User: The target is a tetratricopeptide repeat-containing protein from Thiohalomonas denitrificans.

Target sequence: MIKPVRRAVFFGLILASLVSGCAMQPPTPATTPQNPAVAELLAAASAETSAGRFPQAIAVLERALRIEPRNPLLWQELARVYLQRGDYRQAEQMAARSNSWVGSNRSLLAENWRIIGAAREQRGDPTGARAAFERAAQLEHL

Starting nanobody, numbered sequentially along its chain: QVQLQESGGGLVQPGGSLRLSCAASGTIVSSLVMGWYRQAPGKERELVASITGSGRTNYAESVEGRFTISRDNVKNTLYLQMNSLKPEDTAMYYCRDFLRNSWGQGTQVTVSS

In silico complex, binder last:
Amino acid sequence: MIKPVRRAVFFGLILASLVSGCAMQPPTPATTPQNPAVAELLAAASAETSAGRFPQAIAVLERALRIEPRNPLLWQELARVYLQRGDYRQAEQMAARSNSWVGSNRSLLAENWRIIGAAREQRGDPTGARAAFERAAQLEHL
Amino acid sequence: QVQLQESGGGLVQPGGSLRLSCAASGTIVSSLVMGWYRQAPGKERELVASITGSGRTNYAESVEGRFTISRDNVKNTLYLQMNSLKPEDTAMYYCRDFLRNSWGQGTQVTVSS
Repeated sequence: MIKPVRRAVFFGLILASLVSGCAMQPPTPATTPQNPAVAELLAAASAETSAGRFPQAIAVLERALRIEPRNPLLWQELARVYLQRGDYRQAEQMAARSNSWVGSNRSLLAENWRIIGAAREQRGDPTGARAAFERAAQLEHL
Repeated sequence: QVQLQESGGGLVQPGGSLRLSCAASGTIVSSLVMGWYRQAPGKERELVASITGSGRTNYAESVEGRFTISRDNVKNTLYLQMNSLKPEDTAMYYCRDFLRNSWGQGTQVTVSS
């Protein structure tokens, strides 16, 4: 009785290949929610925003902000919602609020400055938009 | 990661029309704001038109009423319909995804008699 073992060896090789792929995971998140429920709410809000369901996205983000009012990712996602709606003043204000909590996270700061730049461009402030995009580029060493 | 490629530029007479396309290598459903810029020789790159994911548009005053931006999330393509073209519209035209800071390589539009 010597036949059943060869199948297991082939599955082992496939698993080793998948482990090698895991070494190429993206860098750590720009900011980490401290509460796992907030991380799930943030993901849900991002999905609602992508689907164009902006009132639902805002409601979800407001729930998350009651749990973690100083989480810069929540303020940034709220800025993304307002940007999509064409509420460019609110988008800029929410991104600036995100910046007040970011600390030294350059990736998150750069993203917020790009949101501010986009909002300023849409409001007819190309000088302010250029300054914001240049600030983002400096943070990314472009 | 989205790569952008413009097409549809060319030589056209004043009063003519062109339609620019910007093909994305992936979905643009999550692209919150996209736009068209142009750069004439010796000038800085300027915003021509932009569109949000919800379909809200903005236009430079110099092109409003003549140009129309649109996006097709099924085909993952951004468009610029350019009507009543003028010699001052001559420029290299670039597609941009604002938040990914992604640019296309550009397509030349030349308006001359």

All structures and changes in binding here are computed, not measured.

How does the binder swap Ser31Leu compare with the starting template?

Expert: It probably underperforms the template by a wide margin. Ser31, in CDR1, has no lasting contact with the target, yet with leucine the nanobody cannot be placed reliably. The contacts don't explain this loss.

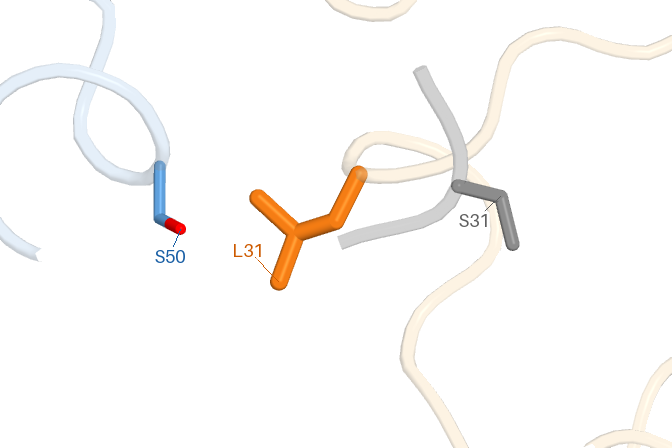
Ser31Leu laid onto the template's pose near target Ser50, with the old side chain gray, the new one orange and target residues blue. Dashes in these pictures mark polar contacts in a single prediction; a bond that most other predictions lack is treated as absent in the text.

User: Say we engineer Arg56Lys, Phe98Arg and Arg100Ser together. Gain, loss or no real change?

Expert: A large predicted loss, with no dependable pose. In the template, CDR2's Arg56 hydrogen-bonds to the target's Arg85 backbone, CDR3's Phe98 rests against target Ala118 and Glu121, and Arg100 has no steady partner. Replacing a ring with a charge may spoil the fit at 98, but this mutant cannot separate the swaps.

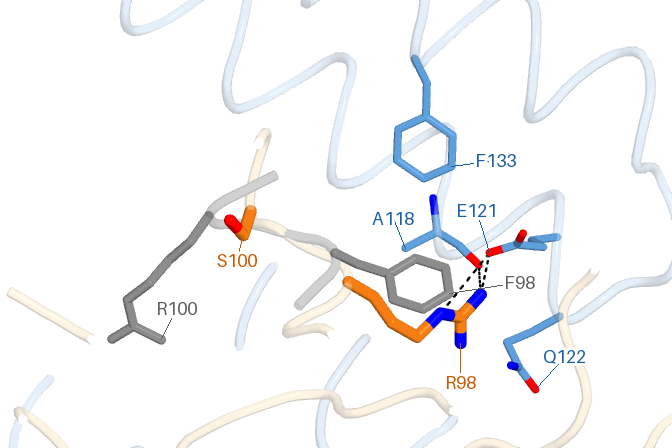
Phe98Arg and Arg100Ser, with target Ala118, Glu121, Gln122 and Phe133.

User: Would the Val33Tyr mutant be preferred over the template?

Expert: No, the template is predicted to bind far better. Val33, in CDR1, makes a hydrophobic contact with target Leu83, and the mutant finds no convincing binding position. Tyrosine is probably too bulky for that space.

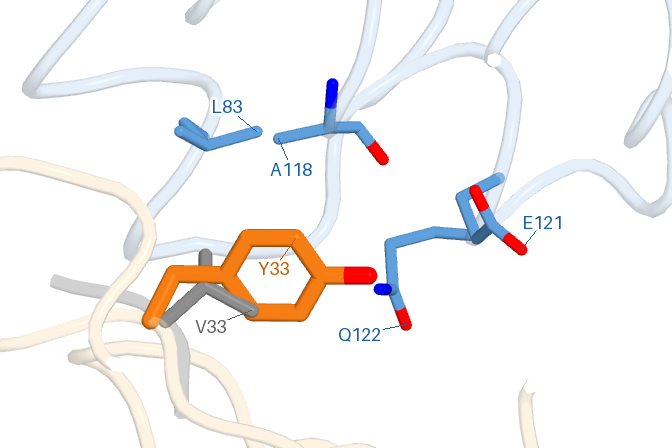
Val33Tyr laid onto the template's pose, with target Leu83, Ala118, Glu121 and Gln122.

User: Suppose Thr52Ile is introduced. What happens to binding?

Expert: It likely improves greatly, and this mutant becomes the template. Thr52, in CDR2, touches target Gln84 and hydrogen-bonds to its backbone. Isoleucine gives up that bond but reaches target Tyr88 and Gln122 as well as Gln84, suggesting that filling this space matters more than a hydroxyl.

Its neighbours adjust too. Binder Ser54 gains a backbone-to-backbone hydrogen bond with Gln84, and Arg56 moves its bond from the target's Arg85 backbone to that of Gly86. Binder Leu32 loses touch with target Arg80, and Asn58 loses a hydrogen bond to Gln122.

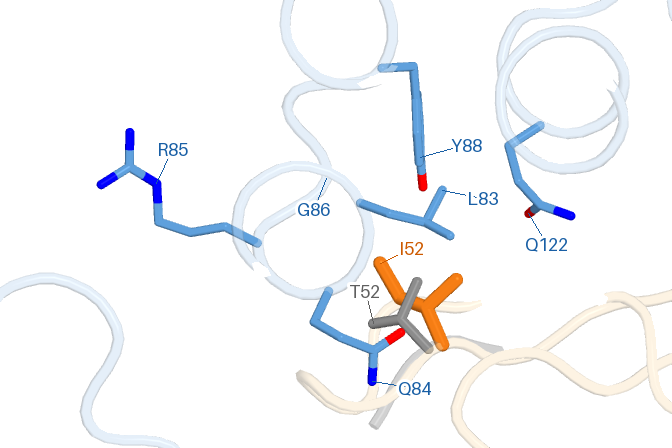
Thr52Ile, with target Gln84, Tyr88 and Gln122 among the surrounding residues.

User: Evaluate Ile52Thr, Phe98Tyr and Leu99Phe together against the template.

Expert: They probably fall far short, and no trustworthy pose emerges. The mutant undoes the helpful isoleucine and adds a hydroxyl to the ring that meets target Ala118, Glu121 and Phe133. It also enlarges CDR3's Leu99, which nestles against target Leu83 and Ile115 while its backbone hydrogen-bonds to Arg114. Any of these could contribute.

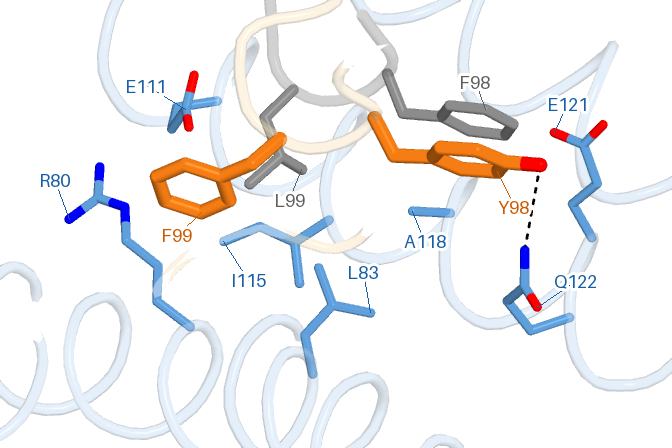
Phe98Tyr and Leu99Phe, with target residues including Leu83, Ile115, Ala118 and Glu121.

User: Does Asn101Met bring a gain, a loss or no real change?

Expert: A large loss is predicted. Asn101, in CDR3, lies against target Arg114. Methionine keeps that contact and extends to Phe133 and Ala137, but the salt bridge between the binder's framework Glu44 and target Arg130 disappears. The longer side chain may shift the binder enough to cost more than it adds.

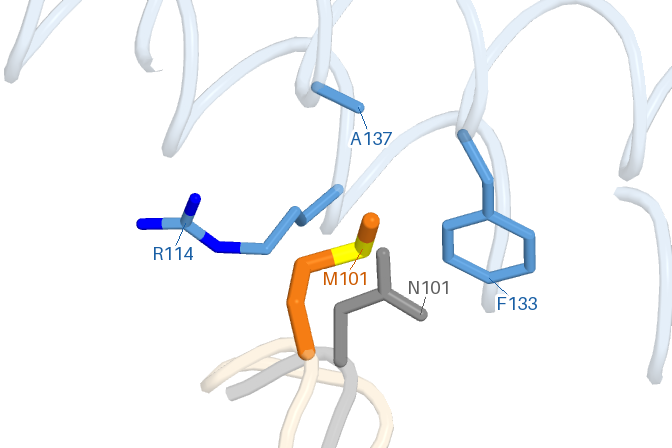
Asn101Met, with target Arg114, Phe133 and Ala137.

User: Would a mutant with Leu32Ile, Ile52Val and Gly53Asp engage the target better?

Expert: No, the template is expected to bind better. In CDR1, Ile32 adds target Arg80 and Leu83 to leucine's Gln84 contact, and in CDR2, Asp53 hydrogen-bonds to Gln84, which glycine only grazes. However, the shorter Val52 loses Tyr88 and Gln122, while binder Ser54 and Arg56 each lose a hydrogen bond to the target backbone. That looser CDR2 fit may outweigh the additions, though no swap is isolated.

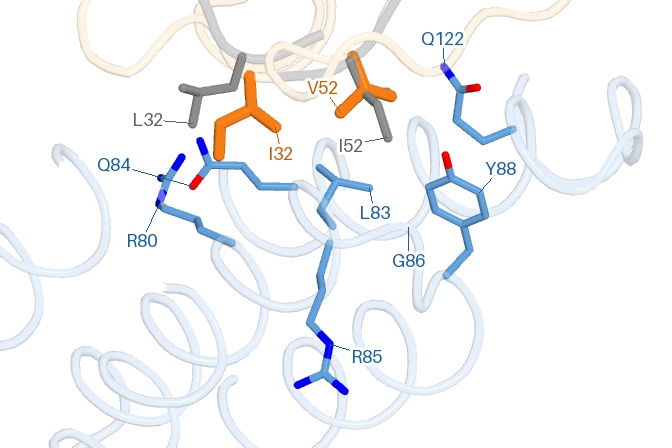
Ile52Val and Leu32Ile, with target residues including Arg80, Leu83, Gln84, Tyr88 and Gln122.

User: What happens if Ile52Val, Gly53Tyr and Leu99Asn go in together?

Expert: Binding probably weakens sharply, and the nanobody is modelled in a different pose. Val52 has no stable partner, Tyr53 lands on target Arg130 and Glu134, and Asn99 meets Phe133 instead of Leu83, Ile115 and Arg114. These contacts reflect the relocation, so they say little about each swap's own effect.

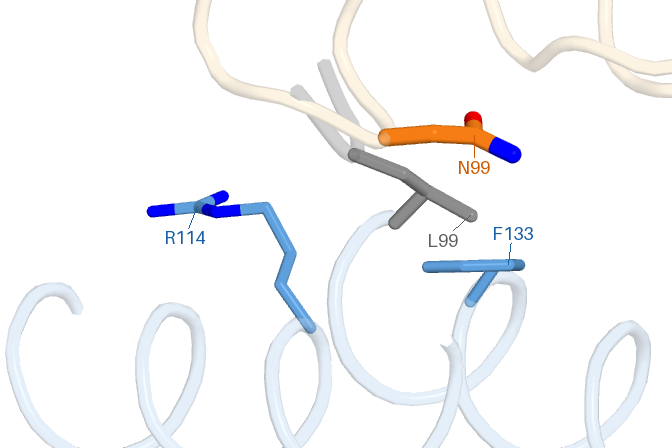
Leu99Asn, with the old binder laid onto the new pose beside target Arg114 and Phe133.

User: How does Leu99Phe alone compare with the template?

Expert: It probably does far worse, with no reliable placement on the target. Phenylalanine is hydrophobic like leucine, so the likely problem is shape: a broad, rigid ring may not fit against target Leu83 and Ile115 while the backbone stays bonded to Arg114.

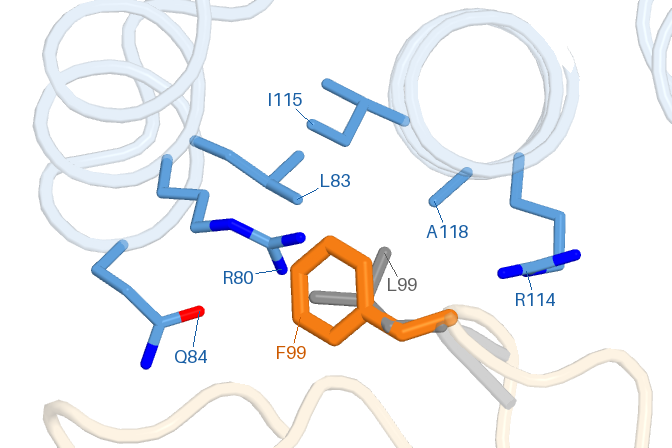
Leu99Phe laid onto the template's pose, with target residues including Leu83, Arg114 and Ile115.

User: Say we make Leu99Ala. Gain, loss or no real change?

Expert: A large predicted loss, again without a settled pose. Alanine's methyl group is presumably too short to reach target Leu83 and Ile115. Taken with phenylalanine, this suggests the site needs something close to leucine's size and shape.

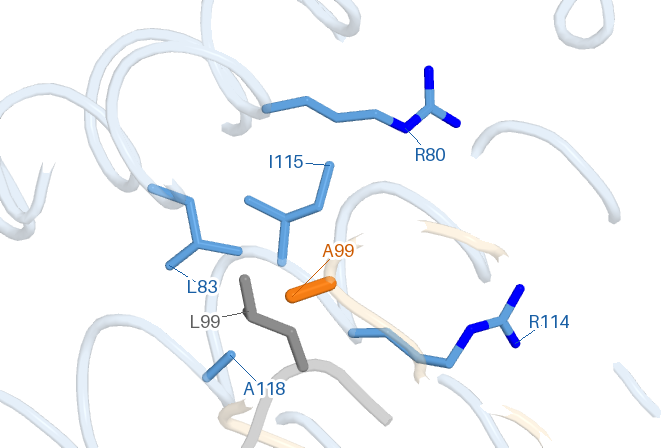
Leu99Ala, with target residues including Leu83, Arg114 and Ile115.

User: Would Ile52Asp, Asn58Trp and Leu99Trp together be preferred over the template?

Expert: No, the template is predicted to be far stronger, and the mutant's position is uncertain. Asp52 puts a charge where isoleucine meets target Gln84, Tyr88 and Gln122. Tryptophans replace both CDR2's Asn58, which only brushes Gln122, and the size-sensitive Leu99. Each is a plausible cause.

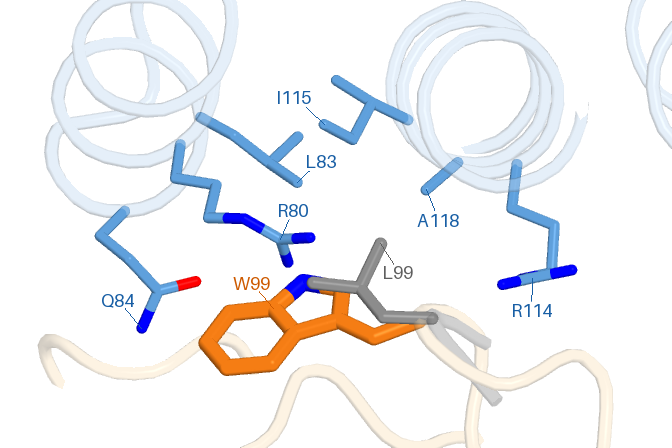
Leu99Trp laid onto the template's pose, with target residues including Leu83, Arg114 and Ile115.

User: Suppose Asn101Asp is introduced. What does binding do?

Expert: It likely improves, and the swap joins the template. Residue 101 trades its contact with target Arg114 for one with Phe133. Aspartate keeps asparagine's compact size, and its negative charge may suit a region containing target Arg114 and Arg130. No new salt bridge appears, however, so that explanation is tentative.

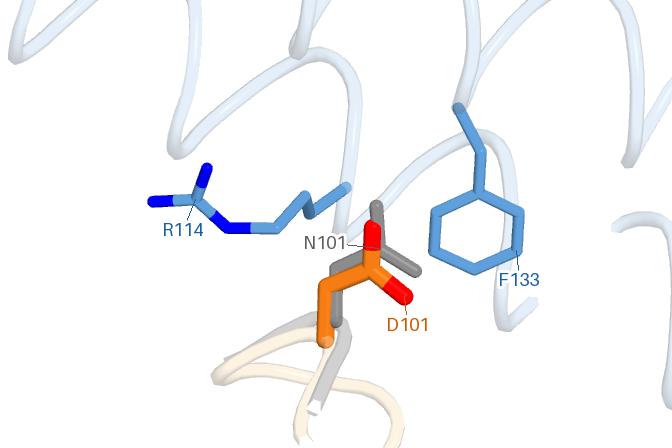
Asn101Asp, with target Arg114 and Phe133.

User: Evaluate Ser31Leu, Arg56Lys and Arg100Ser together against this template.

Expert: They probably outperform it, and all three are carried forward. Leu31, like serine, stays clear of the target. Lys56 gives up arginine's hydrogen bond to the Gly86 backbone and only skims target Gly86 and Tyr88, while residue 100 grazes Arg114 before and after. Binder Phe98 regains a contact with target Phe133.

These contacts hardly explain the gain, and no single swap can be credited. Each appeared earlier in a mutant that fared badly, so their effects seem to depend on the surrounding sequence.

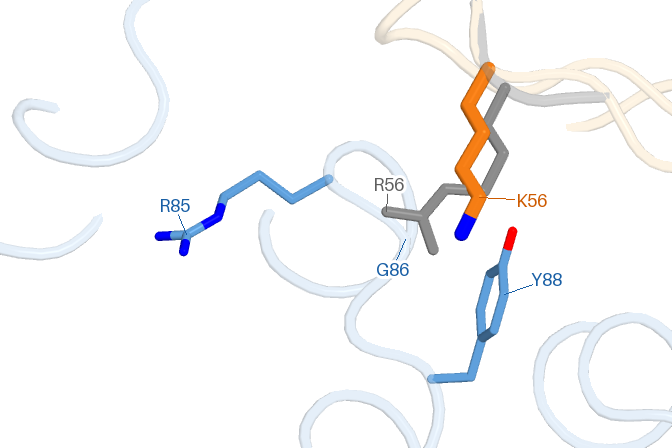
Arg56Lys, with target Arg85, Gly86 and Tyr88.

User: Say we combine Leu32Tyr, Asn58Gln and Asp101Leu. Gain, loss or no real change?

Expert: A large loss is expected. Tyr32 keeps leucine's contacts with target Arg80 and Gln84, and Gln58 keeps the hydrogen bond to the Gln122 backbone. Leu101 spreads beyond Phe133 to Arg114, Ala136 and Ala137, while binder Ser54 parts from target Phe54. The result echoes methionine at 101, hinting that larger hydrophobic residues suit it poorly, though the other swaps may share the blame.

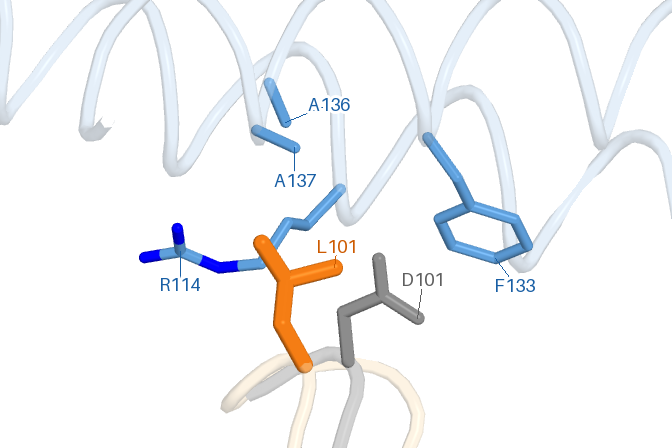
Asp101Leu, with target Arg114, Phe133, Ala136 and Ala137.

User: Would the Phe98Met mutant be preferred?

Expert: No, neither is predicted to bind noticeably better, so Phe98 stays. Methionine touches the same target residues, Ala118, Glu121 and Phe133. The position appears to need hydrophobic bulk more than an aromatic ring.

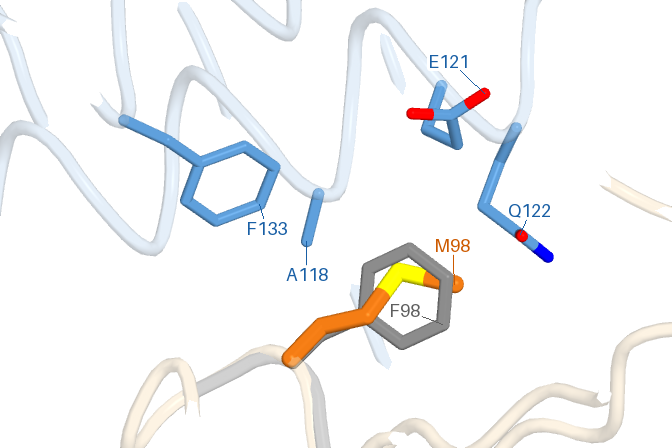
Phe98Met, with target Ala118, Glu121, Gln122 and Phe133.

User: Suppose we introduce Ile52Thr, Asn58Ser and Asp101Gly. What follows?

Expert: Binding probably weakens greatly. Thr52 still touches target Gln84 and Tyr88 and restores its bond to the Gln84 backbone, and binder Lys56 gains one to Gly86. But Ser58 loses the hydrogen bond to the Gln122 backbone, and both Gly101 and Phe98 come away from Phe133. Positions 52 and 101 lose residues that each helped on their own, so the cost may well be shared.

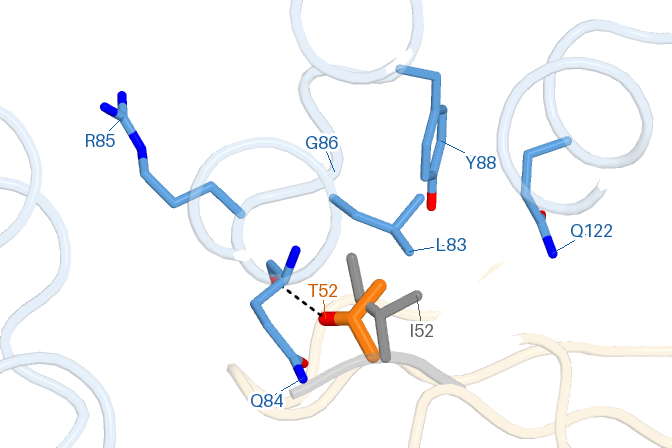
Ile52Thr, with target Gln84, Tyr88 and Gln122 among the surrounding residues.

User: How does Ser50Glu compare with the template?

Expert: It probably underperforms badly, yielding no credible pose. Ser50, in CDR2, hydrogen-bonds to target Gln122. Glutamate may be too long for that spot, and would bring a negative charge near target Glu121.

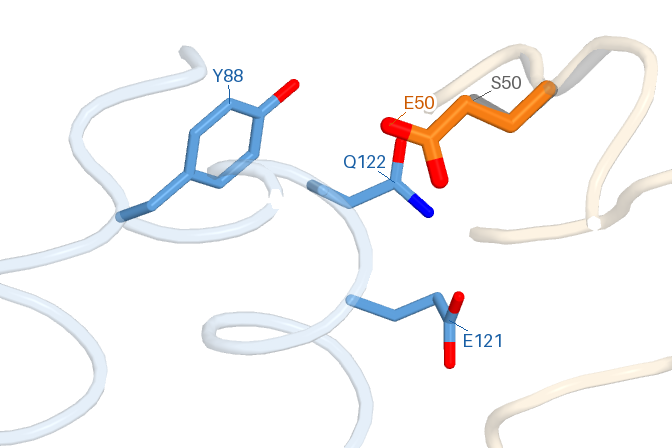
Ser50Glu laid onto the template's pose, with target Tyr88, Glu121 and Gln122.

User: Which design comes out best, and what does this target want from a binder?

Expert: The best carries Ser31Leu, Thr52Ile, Arg56Lys, Arg100Ser and Asn101Asp. It is predicted to bind far better than the starting nanobody, with a confidently modelled interface.

Its sequence is: QVQLQESGGGLVQPGGSLRLSCAASGTIVSLLVMGWYRQAPGKERELVASIIGSGKTNYAESVEGRFTISRDNVKNTLYLQMNSLKPEDTAMYYCRDFLSDSWGQGTQVTVSS

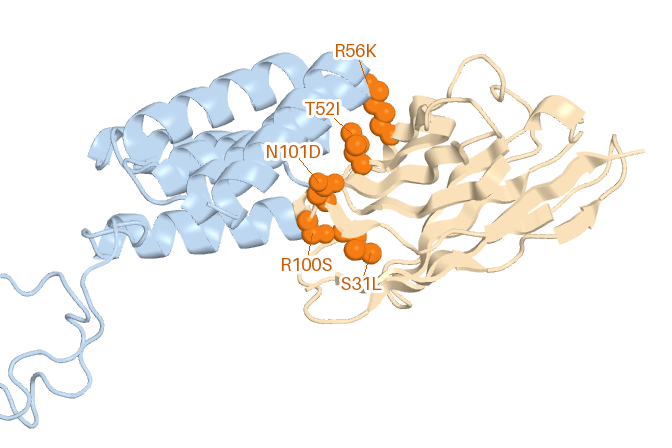
The whole final complex, with the target pale blue, the binder pale orange and side chains that differ from the start as orange spheres.

The predictions favor closely fitted hydrophobic side chains against this mostly helical site: isoleucine at binder position 52 against target Gln84 and Tyr88, leucine at 99 against Leu83 and Ile115, and valine at 33 against Leu83. Position 98 takes phenylalanine or methionine against Ala118, Glu121 and Phe133.

Around these, they favor compact polar residues, with Ser50 and Asn58 hydrogen-bonding to target Gln122, Ser54 to the Gln84 backbone, and Asp101 lying beside Phe133. Binder Leu32, Arg96 and the framework's Tyr37 and Leu47 add supporting contacts.

They argue against tyrosine at 33, glutamate at 50, enlarging or shrinking Leu99, and larger hydrophobic residues at 101, where touching more of the target does not bring better predicted binding.